# Reading the interface of a minibinder against an RNA polymerase subunit

The target was a subunit of a eukaryotic DNA-directed RNA polymerase. Its binding site consisted mostly of strands and adjoining loops, with a hydrophobic patch flanked by acidic side chains and exposed backbone.

Target sequence: MFFLYTLERRVTLHPSYFGKNMHELVTGKLLNDVEGTCTGSYYIITIMDTFDISEGRILPGSGLAEFTVRYKAVVWRPFKGETIDAIVVSVNQHGFFAEAGPLRIFVSSHLIPSDTKWDPNATPPEFTNGDDLHIRVGTHVRVKLLGTRAEVGELWAIGSIKEDYLGALE

Starting binder, a helical protein of 89 residues: SEEEAGEEALSMYSEDAQEQIREEYDLEELIEESEEIYEGLYEKLVERRKAAAENGATEEQEAKTEAIEWALDASKIFILLVKRLYAEQ

Here is the predicted structure of the unmutated complex.
Amino acid sequence: MFFLYTLERRVTLHPSYFGKNMHELVTGKLLNDVEGTCTGSYYIITIMDTFDISEGRILPGSGLAEFTVRYKAVVWRPFKGETIDAIVVSVNQHGFFAEAGPLRIFVSSHLIPSDTKWDPNATPPEFTNGDDLHIRVGTHVRVKLLGTRAEVGELWAIGSIKEDYLGALE
Amino acid sequence: SEEEAGEEALSMYSEDAQEQIREEYDLEELIEESEEIYEGLYEKLVERRKAAAENGATEEQEAKTEAIEWALDASKIFILLVKRLYAEQ
């Protein structure tokens, strides 16, 4: 699910960035620091707006300027039972990995329909039903999330394609 | 068609997930917030694509733009789901 969060962060600028357009530089630094990061159980997709940029404070010893910035961001929280469209990024005998935005998904071979078999001899290697269905690097797949896990800097999930309306998309 | 899109959106969420959404949220407000997010993501994507065309993009910038693109598509599906749930009340 997607949410619009109001968040706050301290941003520092090196003296080499001091000059005109300081607020643009603070905003650019904020974007680089937080966009595309996982903070606990959610991922920051993008910043929508920045507001309430503080006066710069010079830090003793370093000479860096510190700003406190409030911003609105679109965040994503994956939840169990959600179905997500993803792109396969790797395939091996144990299953496949897919990515959906910032989320990495593992689909075990046990969670692939039994008529769909590992074929190490294909180029590239794939899971196939021997007919028109192919799951290989670059395949678009519809995956149901069975569980999610947040780690430092990453979001992981276990997915299944073992139900109707799941699996490879055209 | 809207009916086919709504049924597809329902199939993309488990019944438990659908019930959790009904219990935790005011569906009309959720539609409004989700549409605001969708519009904001669309505007952001247009900005990022324009900047990339004018100045080029690093691999990191391209990955972030792809995340916005994914979020735009996923939020559209979510809006269809919530509208269908709202209509079924």
């Amino acid at each position: 699910m997607f949410f619009l969060y109001t968040l706050e962060r301290r941003v520092t600028l090196h003296p080499s960035y001091f000059g005109k357009n300081m607020h643009e530089l603070v905003t650019g630094k904020l974007l680089n620091d937080v966009e595309g990061t996982c903070t606990g159980s959610y991922y920051i997709i993008t910043i929508m707006d920045t507001f309430d940029i503080s006066e710069g404070r010079i830090l003793p010893g370093s000479g860096l300027a510190e700003f406190t910035v409030r911003y609105k961001a679109v965040v994503w929280r994956p939840f169990k039972g959600e179905t997500i469209d993803a792109i396969v990024v790797s395939v091996n005998q144990h299953g496949f990995f897919a990515e959906a935005g910032p989320l990495r998904i593992f689909v075990s071979s046990h969670l692939i329909p039994s008529d769909t078999k590992w074929d190490p001899n294909a180029t590239p290697p794939e899971f196939t039903n021997g007919d028109d269905l192919h799951i290989r690097v670059g395949t678009h797949v519809r995956v149901k999330l069975l569980g999610t896990r947040a780690e430092v800097g990453e979001l992981w999930a276990i997915g299944s394609i073992k139900e109707d309306y799941l699996g490879a998309l055209e | 068609s809207e009916e086919e899109a709504g049924e597809e959106a329902l199939s993309m969420y488990s019944e438990d997930a659908q019930e959790q959404i009904r219990e935790e949220y005011d569906l009309e407000e959720l539609i409004e917030e989700s549409e605001e997010i969708y519009e904001g993501l669309y505007e952001k994507l247009v900005e990022r694509r324009k900047a990339a065309a004018e100045n080029g993009a690093t691999e990191e910038q391209e990955a972030k733009t792809e995340a916005i693109e994914w979020a735009l598509d996923a939020s559209k599906i979510f809006i269809l789901l919530v509208k269908r749930l709202y209509a079924e009340q």

All structures and outcomes here were computed rather than measured, so real binding may differ.

In the starting model, binder helices 3 and 4 lay across the target's Phe2, Ile45, Thr46 and Val74. The stretch from the end of helix 1 into helix 2 followed the target's Phe79 to Thr83. Each variant was made from the running best and compared with it.

## Helices 3 and 4 against the strands and Glu35 of the target

In the K44N variant, predicted recognition of the target was intact. Lys44, on binder helix 3, had rested against the target's Thr46 and hydrogen-bonded to the backbone of Ile47. The shorter Asn bonded to Thr46 instead, while binder Lys64 gained a salt bridge to target Glu35. One polar arrangement seemed to replace another, and the mutation was not kept.

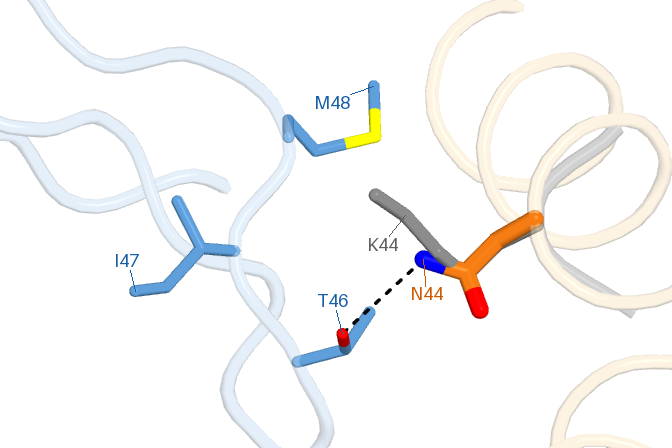
K44N beside target Thr46, Ile47 and Met48, with the old side chain in gray, the new one in orange and target residues in blue. Dashes in these pictures mark polar contacts in a single prediction; the discussion ignores those that don't recur across predictions.

For K64Y, the computed binding verdict was strongly unfavorable. Lys64, on binder helix 4, had lain against the target's Glu35, whereas Tyr met Gly36. A rigid, neutral ring may have suited this acidic edge less than a flexible cation, though the small contact changes hardly explained so large a loss.

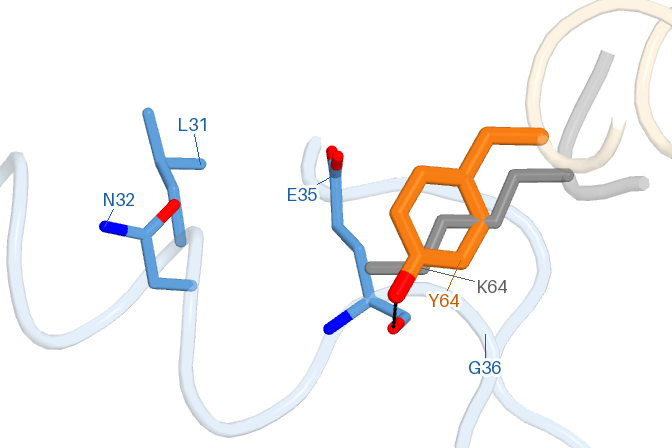
K64Y with target Leu31, Asn32, Glu35 and Gly36.

The modelled outcome of A71Q was a greatly destabilized complex. The methyl group of Ala71, on binder helix 4, had nestled against the target's Phe2 and Ile45. With Gln, the binder could not be placed reliably. A longer, polar side chain probably found too little room on that hydrophobic surface.

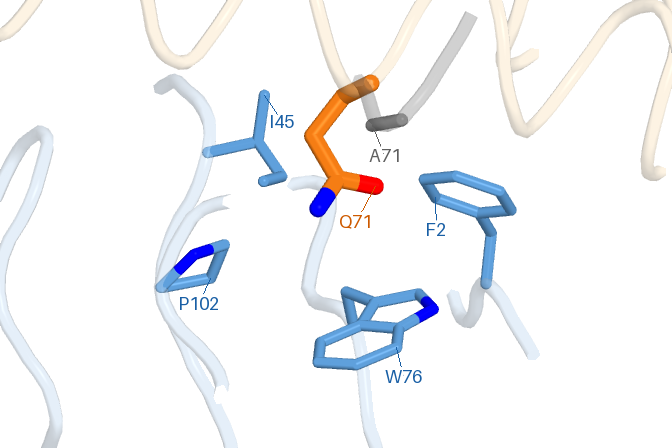
A71Q with target Phe2, Ile45, Trp76 and Pro102.

Following L41H, the target was expected to be bound far worse than by the running best. Leu41, on binder helix 3, had covered the target's Met48 and Val74. The variant's docking was too uncertain to interpret, but a polar imidazole was plausibly a poor partner for those greasy side chains.

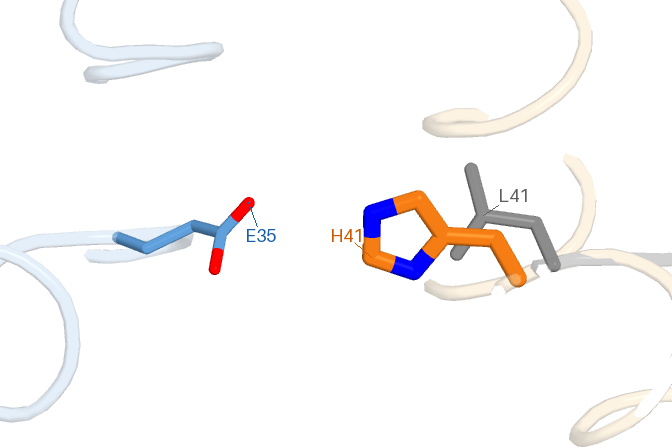
L41H near target Glu35, with the old binder laid onto the new pose.

Under A71W, predicted affinity for the target went down sharply. Trp kept the alanine's contacts with target Phe2 and Ile45 and also reached Trp76 and Pro102. However, binder Leu41 came away from target Met48 and Val74. The indole may have acted as a wedge, adding local contacts at the expense of the neighboring helix.

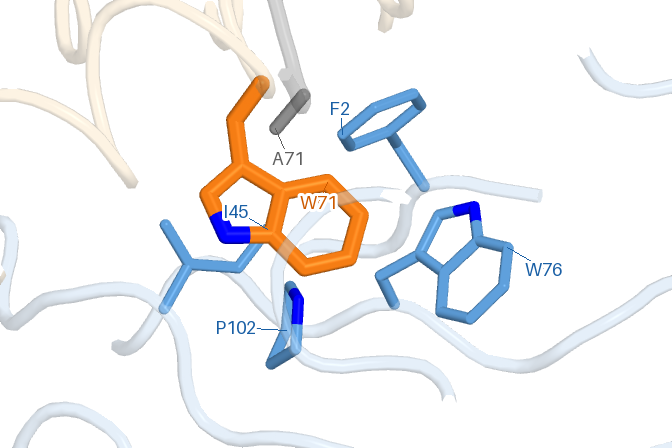
A71W with target Phe2, Ile45, Trp76 and Pro102.

In the R48Y variant, modelled recognition of the target was preserved. Arg48, on binder helix 3, had formed a salt bridge with the target's Glu35 and a hydrogen bond with Thr46. Tyr leaned on Glu35 and hydrogen-bonded to it, suggesting that a neutral donor could stand in for the charge. The starting design remained the running best.

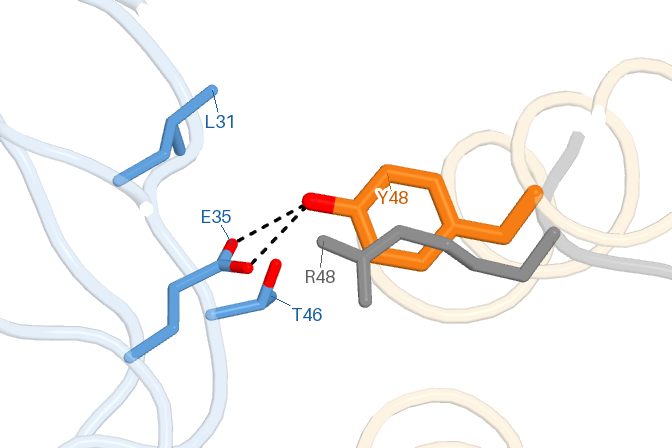
R48Y with target Leu31, Glu35 and Thr46.

## Helices 2 and 4 around the target's loops

For A17L, the predicted binding verdict was favorable, and the variant became the running best. Ala17, on binder helix 2, had touched the target's Phe79 and Gly81. Leu retained both and extended to Glu82, probably filling space that a methyl group left open. Elsewhere, binder Ile21 reached target Met1 and binder Glu33 and Glu36 reached target Leu4, while binder Lys44 slipped off target Thr46.

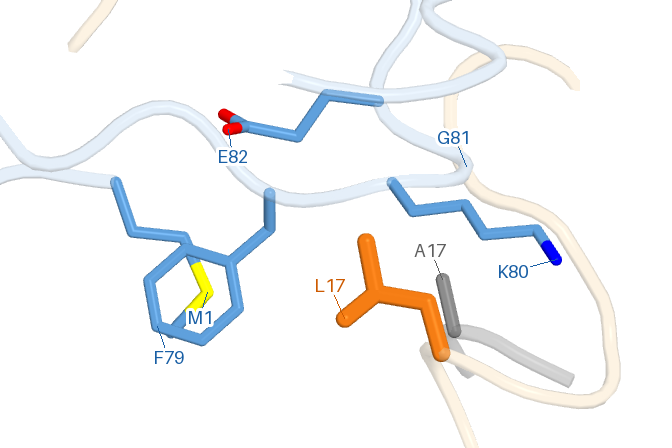
A17L with target Met1 and Phe79 through Glu82.

The computed outcome of K64R was a complex of about the same stability. Arg lay against the target's Glu35 just as Lys had. Both are long, flexible and positive, which likely made them interchangeable here, and Lys stayed.

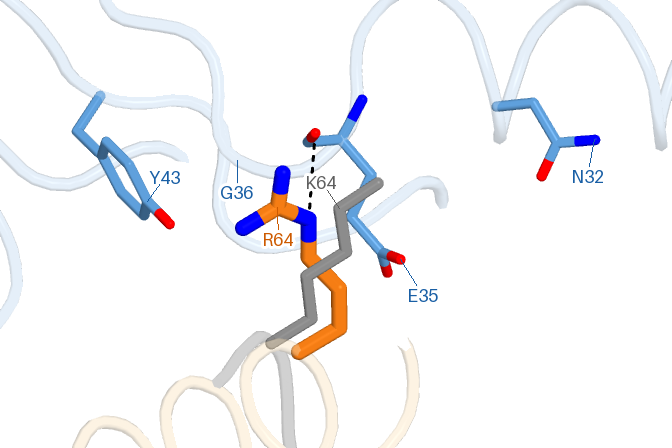
K64R with target Asn32, Glu35, Gly36 and Tyr43.

Following Q20W, the target was expected to be bound about as well as by the running best. Gln20, on binder helix 2, had only grazed the target's Phe79, whereas Trp settled against both Phe79 and Met1. The added contact may have been too peripheral to matter, and it was not carried forward.

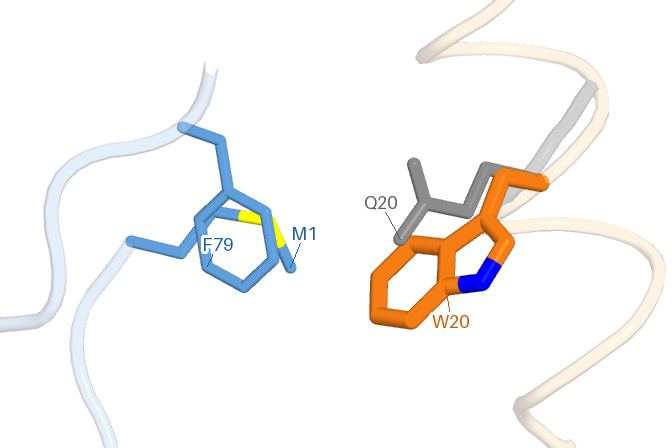
Q20W with target Met1 and Phe79.

Under W70L, predicted affinity held steady. Trp70, on binder helix 4, had spread across the target's Phe2, Trp76 and Ala100 to Pro102, while Leu made no consistent contact. Binder Ser75 also left target Phe2, and binder Lys44 picked up target Met48. The contacts did not explain why so broad a footprint was dispensable. The running best kept Trp.

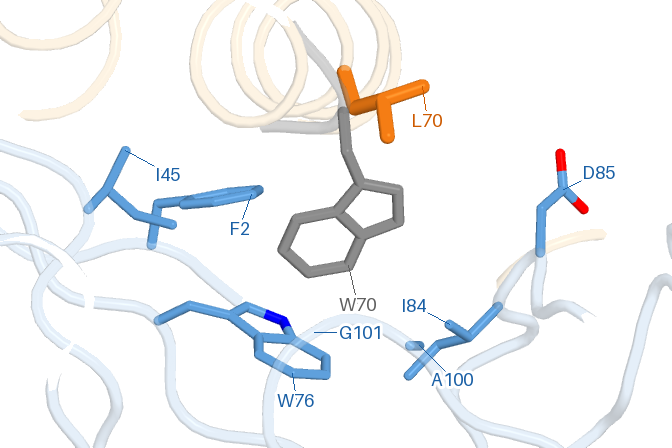
W70L with target Phe2, Ile45, Trp76, Ile84, Ala100 and Gly101.

In the A74R variant, predicted recognition of the target was better. Ala74, on binder helix 4, had touched only the target's Phe2. Arg preserved that contact and added a salt bridge to Glu82 and a hydrogen bond to the Thr83 backbone, although binder Met12 lost a hydrogen bond to the same threonine. An aliphatic stem with a charged tip apparently suited this border between hydrophobic and acidic surface. A74R joined A17L in the running best.

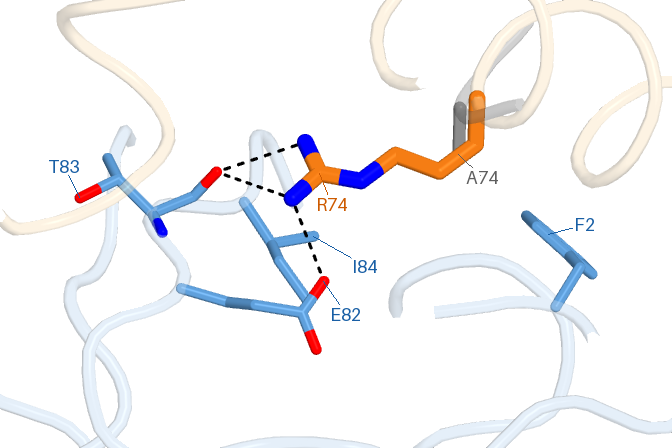
A74R with target Phe2, Glu82, Thr83 and Ile84.

## The helix 3 face and the flanks of the site

For S11T with I37F, the computed binding verdict was strongly unfavorable. On binder helix 1, Ser11 had skimmed the target's Thr83 and Tyr165; Thr made a backbone hydrogen bond to the former and sat against the latter. On helix 3, Ile37 had fitted among target Phe2, Phe3, Leu4 and Val74, but Phe retained only Phe2 and Val74. Binder Ile21 and Tyr25 also lost their hold on the start of the target chain. An ill-fitting ring seemed the likelier cause, but neither mutation was tested alone.

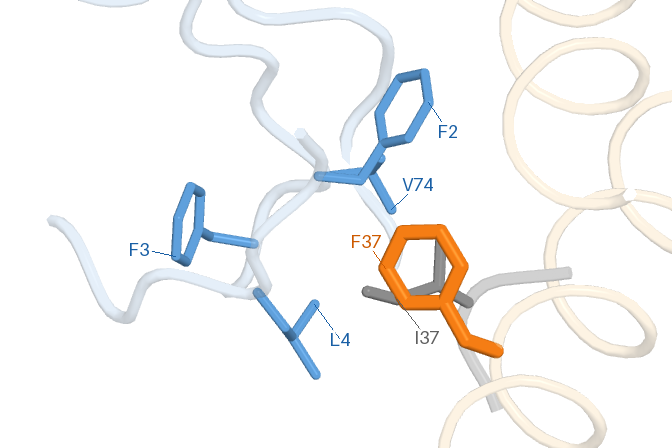
I37F with target Phe2, Phe3, Leu4 and Val74.

The modelled outcome of E8H with K44L was essentially unchanged stability. On binder helix 1, Glu8 had formed a salt bridge with target Arg142, which His scarcely reached. Leu44 exchanged the lysine's Ile47 backbone bond and Met48 contact on the target for a contact with Thr46. Neither polar link appeared essential, perhaps because water competes for such exposed groups. The pair was not kept.

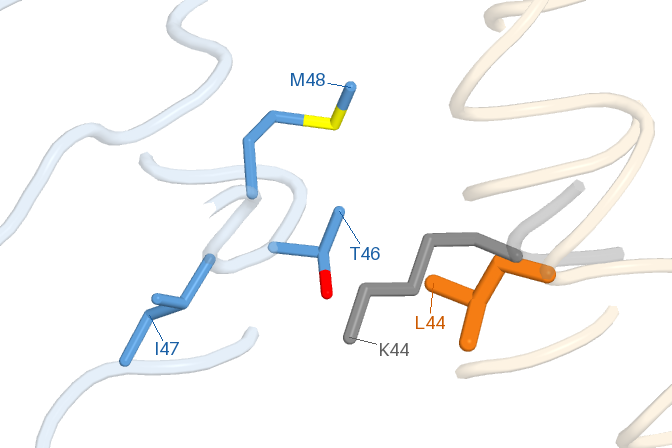
K44L with target Thr46, Ile47 and Met48.

Following K44F with W70R, the target was predicted to be bound about as well as by the running best. Binder Phe44 gave up the lysine's hydrogen bond but lay along target Thr46, Ile47 and Met48. Binder Arg70 found no lasting partner in place of the tryptophan's hydrophobic contacts. A gain could have masked a loss, though both positions had already tolerated substitution. Neither mutation was retained.

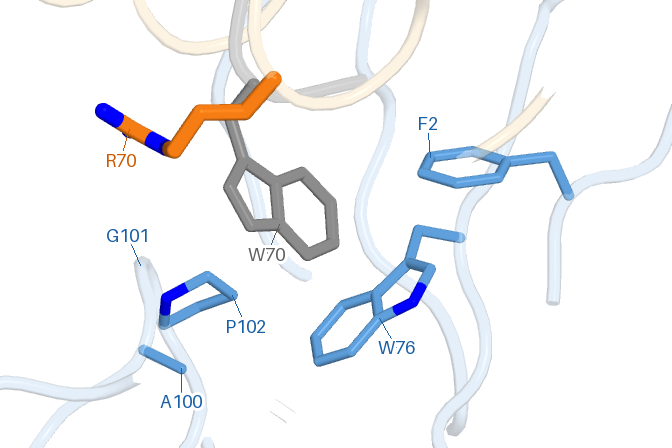
W70R with target Phe2, Trp76 and Ala100 through Pro102.

Under L41R with R48I, computed affinity went down steeply. Binder Leu41 had contacted target Val74, and binder Arg48 had paired with target Glu35; afterwards there was no trustworthy binding geometry. Putting a charge on hydrophobic surface was a plausible cause, consistent with L41H. Yet Ile48 could not hydrogen-bond to Glu35 as Arg and Tyr had, so either mutation might have contributed.

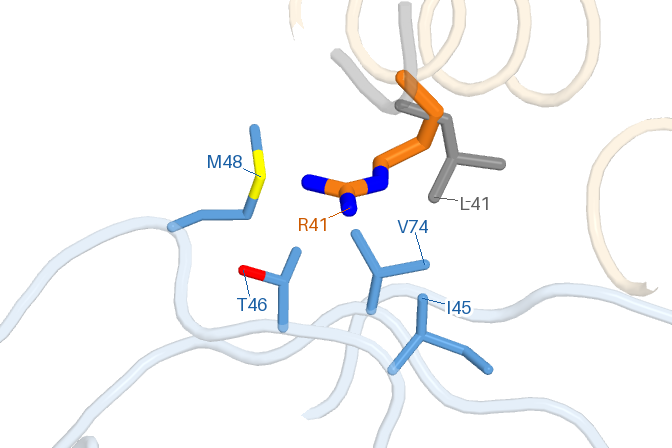
L41R with target Ile45, Thr46, Met48 and Val74.

## Helices 4 and 2 near the target's N-terminus

In the variant with A67L and F78Q, predicted recognition of the target was better, and both helix 4 mutations entered the running best. Binder Ala67 had hardly reached target Ile45, whereas Leu engaged Ile45, Gly101 and Pro102. Binder Gln78 kept the phenylalanine's contact with target Met1, added Phe2 and hydrogen-bonded to its backbone. Filling a hydrophobic gap and satisfying an exposed strand could each have helped, but their effects were not separated. Helix 3 also gained contacts with target Phe3 and Lys72. Binder Lys64 left target Glu35, suggesting that the K64Y penalty involved more than losing that contact.

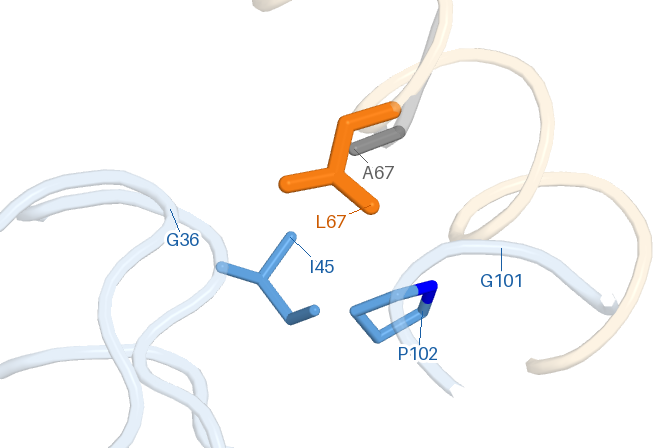
A67L with target Gly36, Ile45, Gly101 and Pro102.

For Q20A, the modelled binding verdict was neutral. Binder Gln20 had brushed target Phe79, and Ala made no persistent contact. Since neither enlarging nor trimming this side chain mattered, the position probably contributed little. Gln was retained.

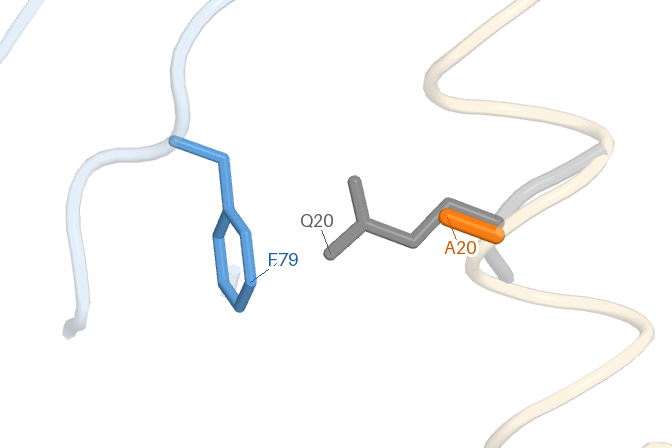
Q20A with target Phe79.

The predicted outcome of A71L was a less stable complex, so the mutation was dropped. Binder Ala71 had by then contacted only target Phe2, and Leu added Ile45. As with Trp, however, binder Leu41 lost target Met48 and Val74. Binder Lys44 also switched its hydrogen bond from the target's Ile47 backbone to Thr46. Extra bulk at position 71 again seemed to unseat helix 3.

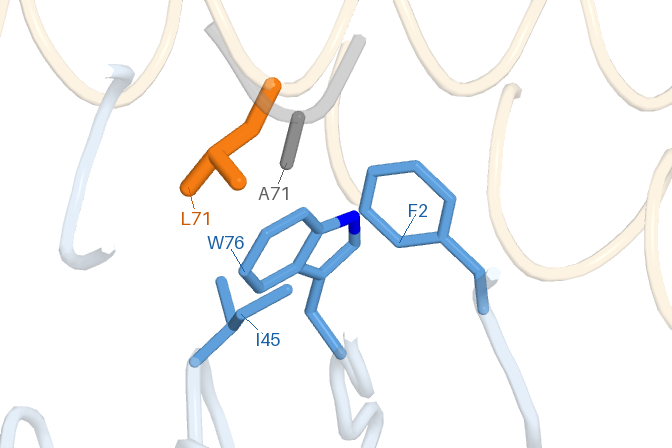
A71L with target Phe2, Ile45 and Trp76.

## The whole interface

The best design overall carried A17L, A67L, A74R and F78Q. Its predicted binding was far better than that of the start, and its interface was modelled with confidence.

Final sequence: SEEEAGEEALSMYSEDLQEQIREEYDLEELIEESEEIYEGLYEKLVERRKAAAENGATEEQEAKTELIEWALDRSKIQILLVKRLYAEQ

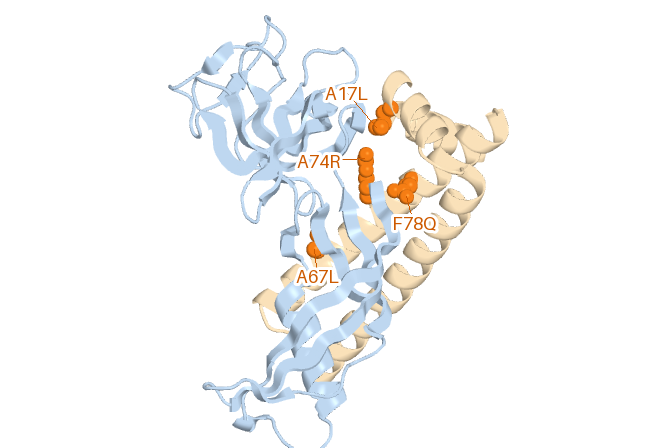
The final complex, with the target in pale blue, the binder in pale orange and the side chains that differ from the start as orange spheres.

The predictions favored a closely fitted hydrophobic center: binder Ile37 and Leu41 over the target's first strand, Met48 and Val74, with a small Ala71 against target Phe2. Beside it, binder Met12 and Ser14 paired backbone to backbone with target Thr83 and Gly81. The preferred additions were Leu17 along the target's Phe79 loop, Arg74 reaching from target Phe2 to Glu82, and aliphatic Leu67 together with hydrogen-bonding Gln78.

Binder positions 8, 20, 44 and 70 tolerated the replacements tried, position 48 accepted Arg or Tyr, and position 64 accepted Lys or Arg. The predictions argued against larger side chains at 71, polar or charged ones at 41, Tyr at 64 and, less certainly, an aromatic ring at 37.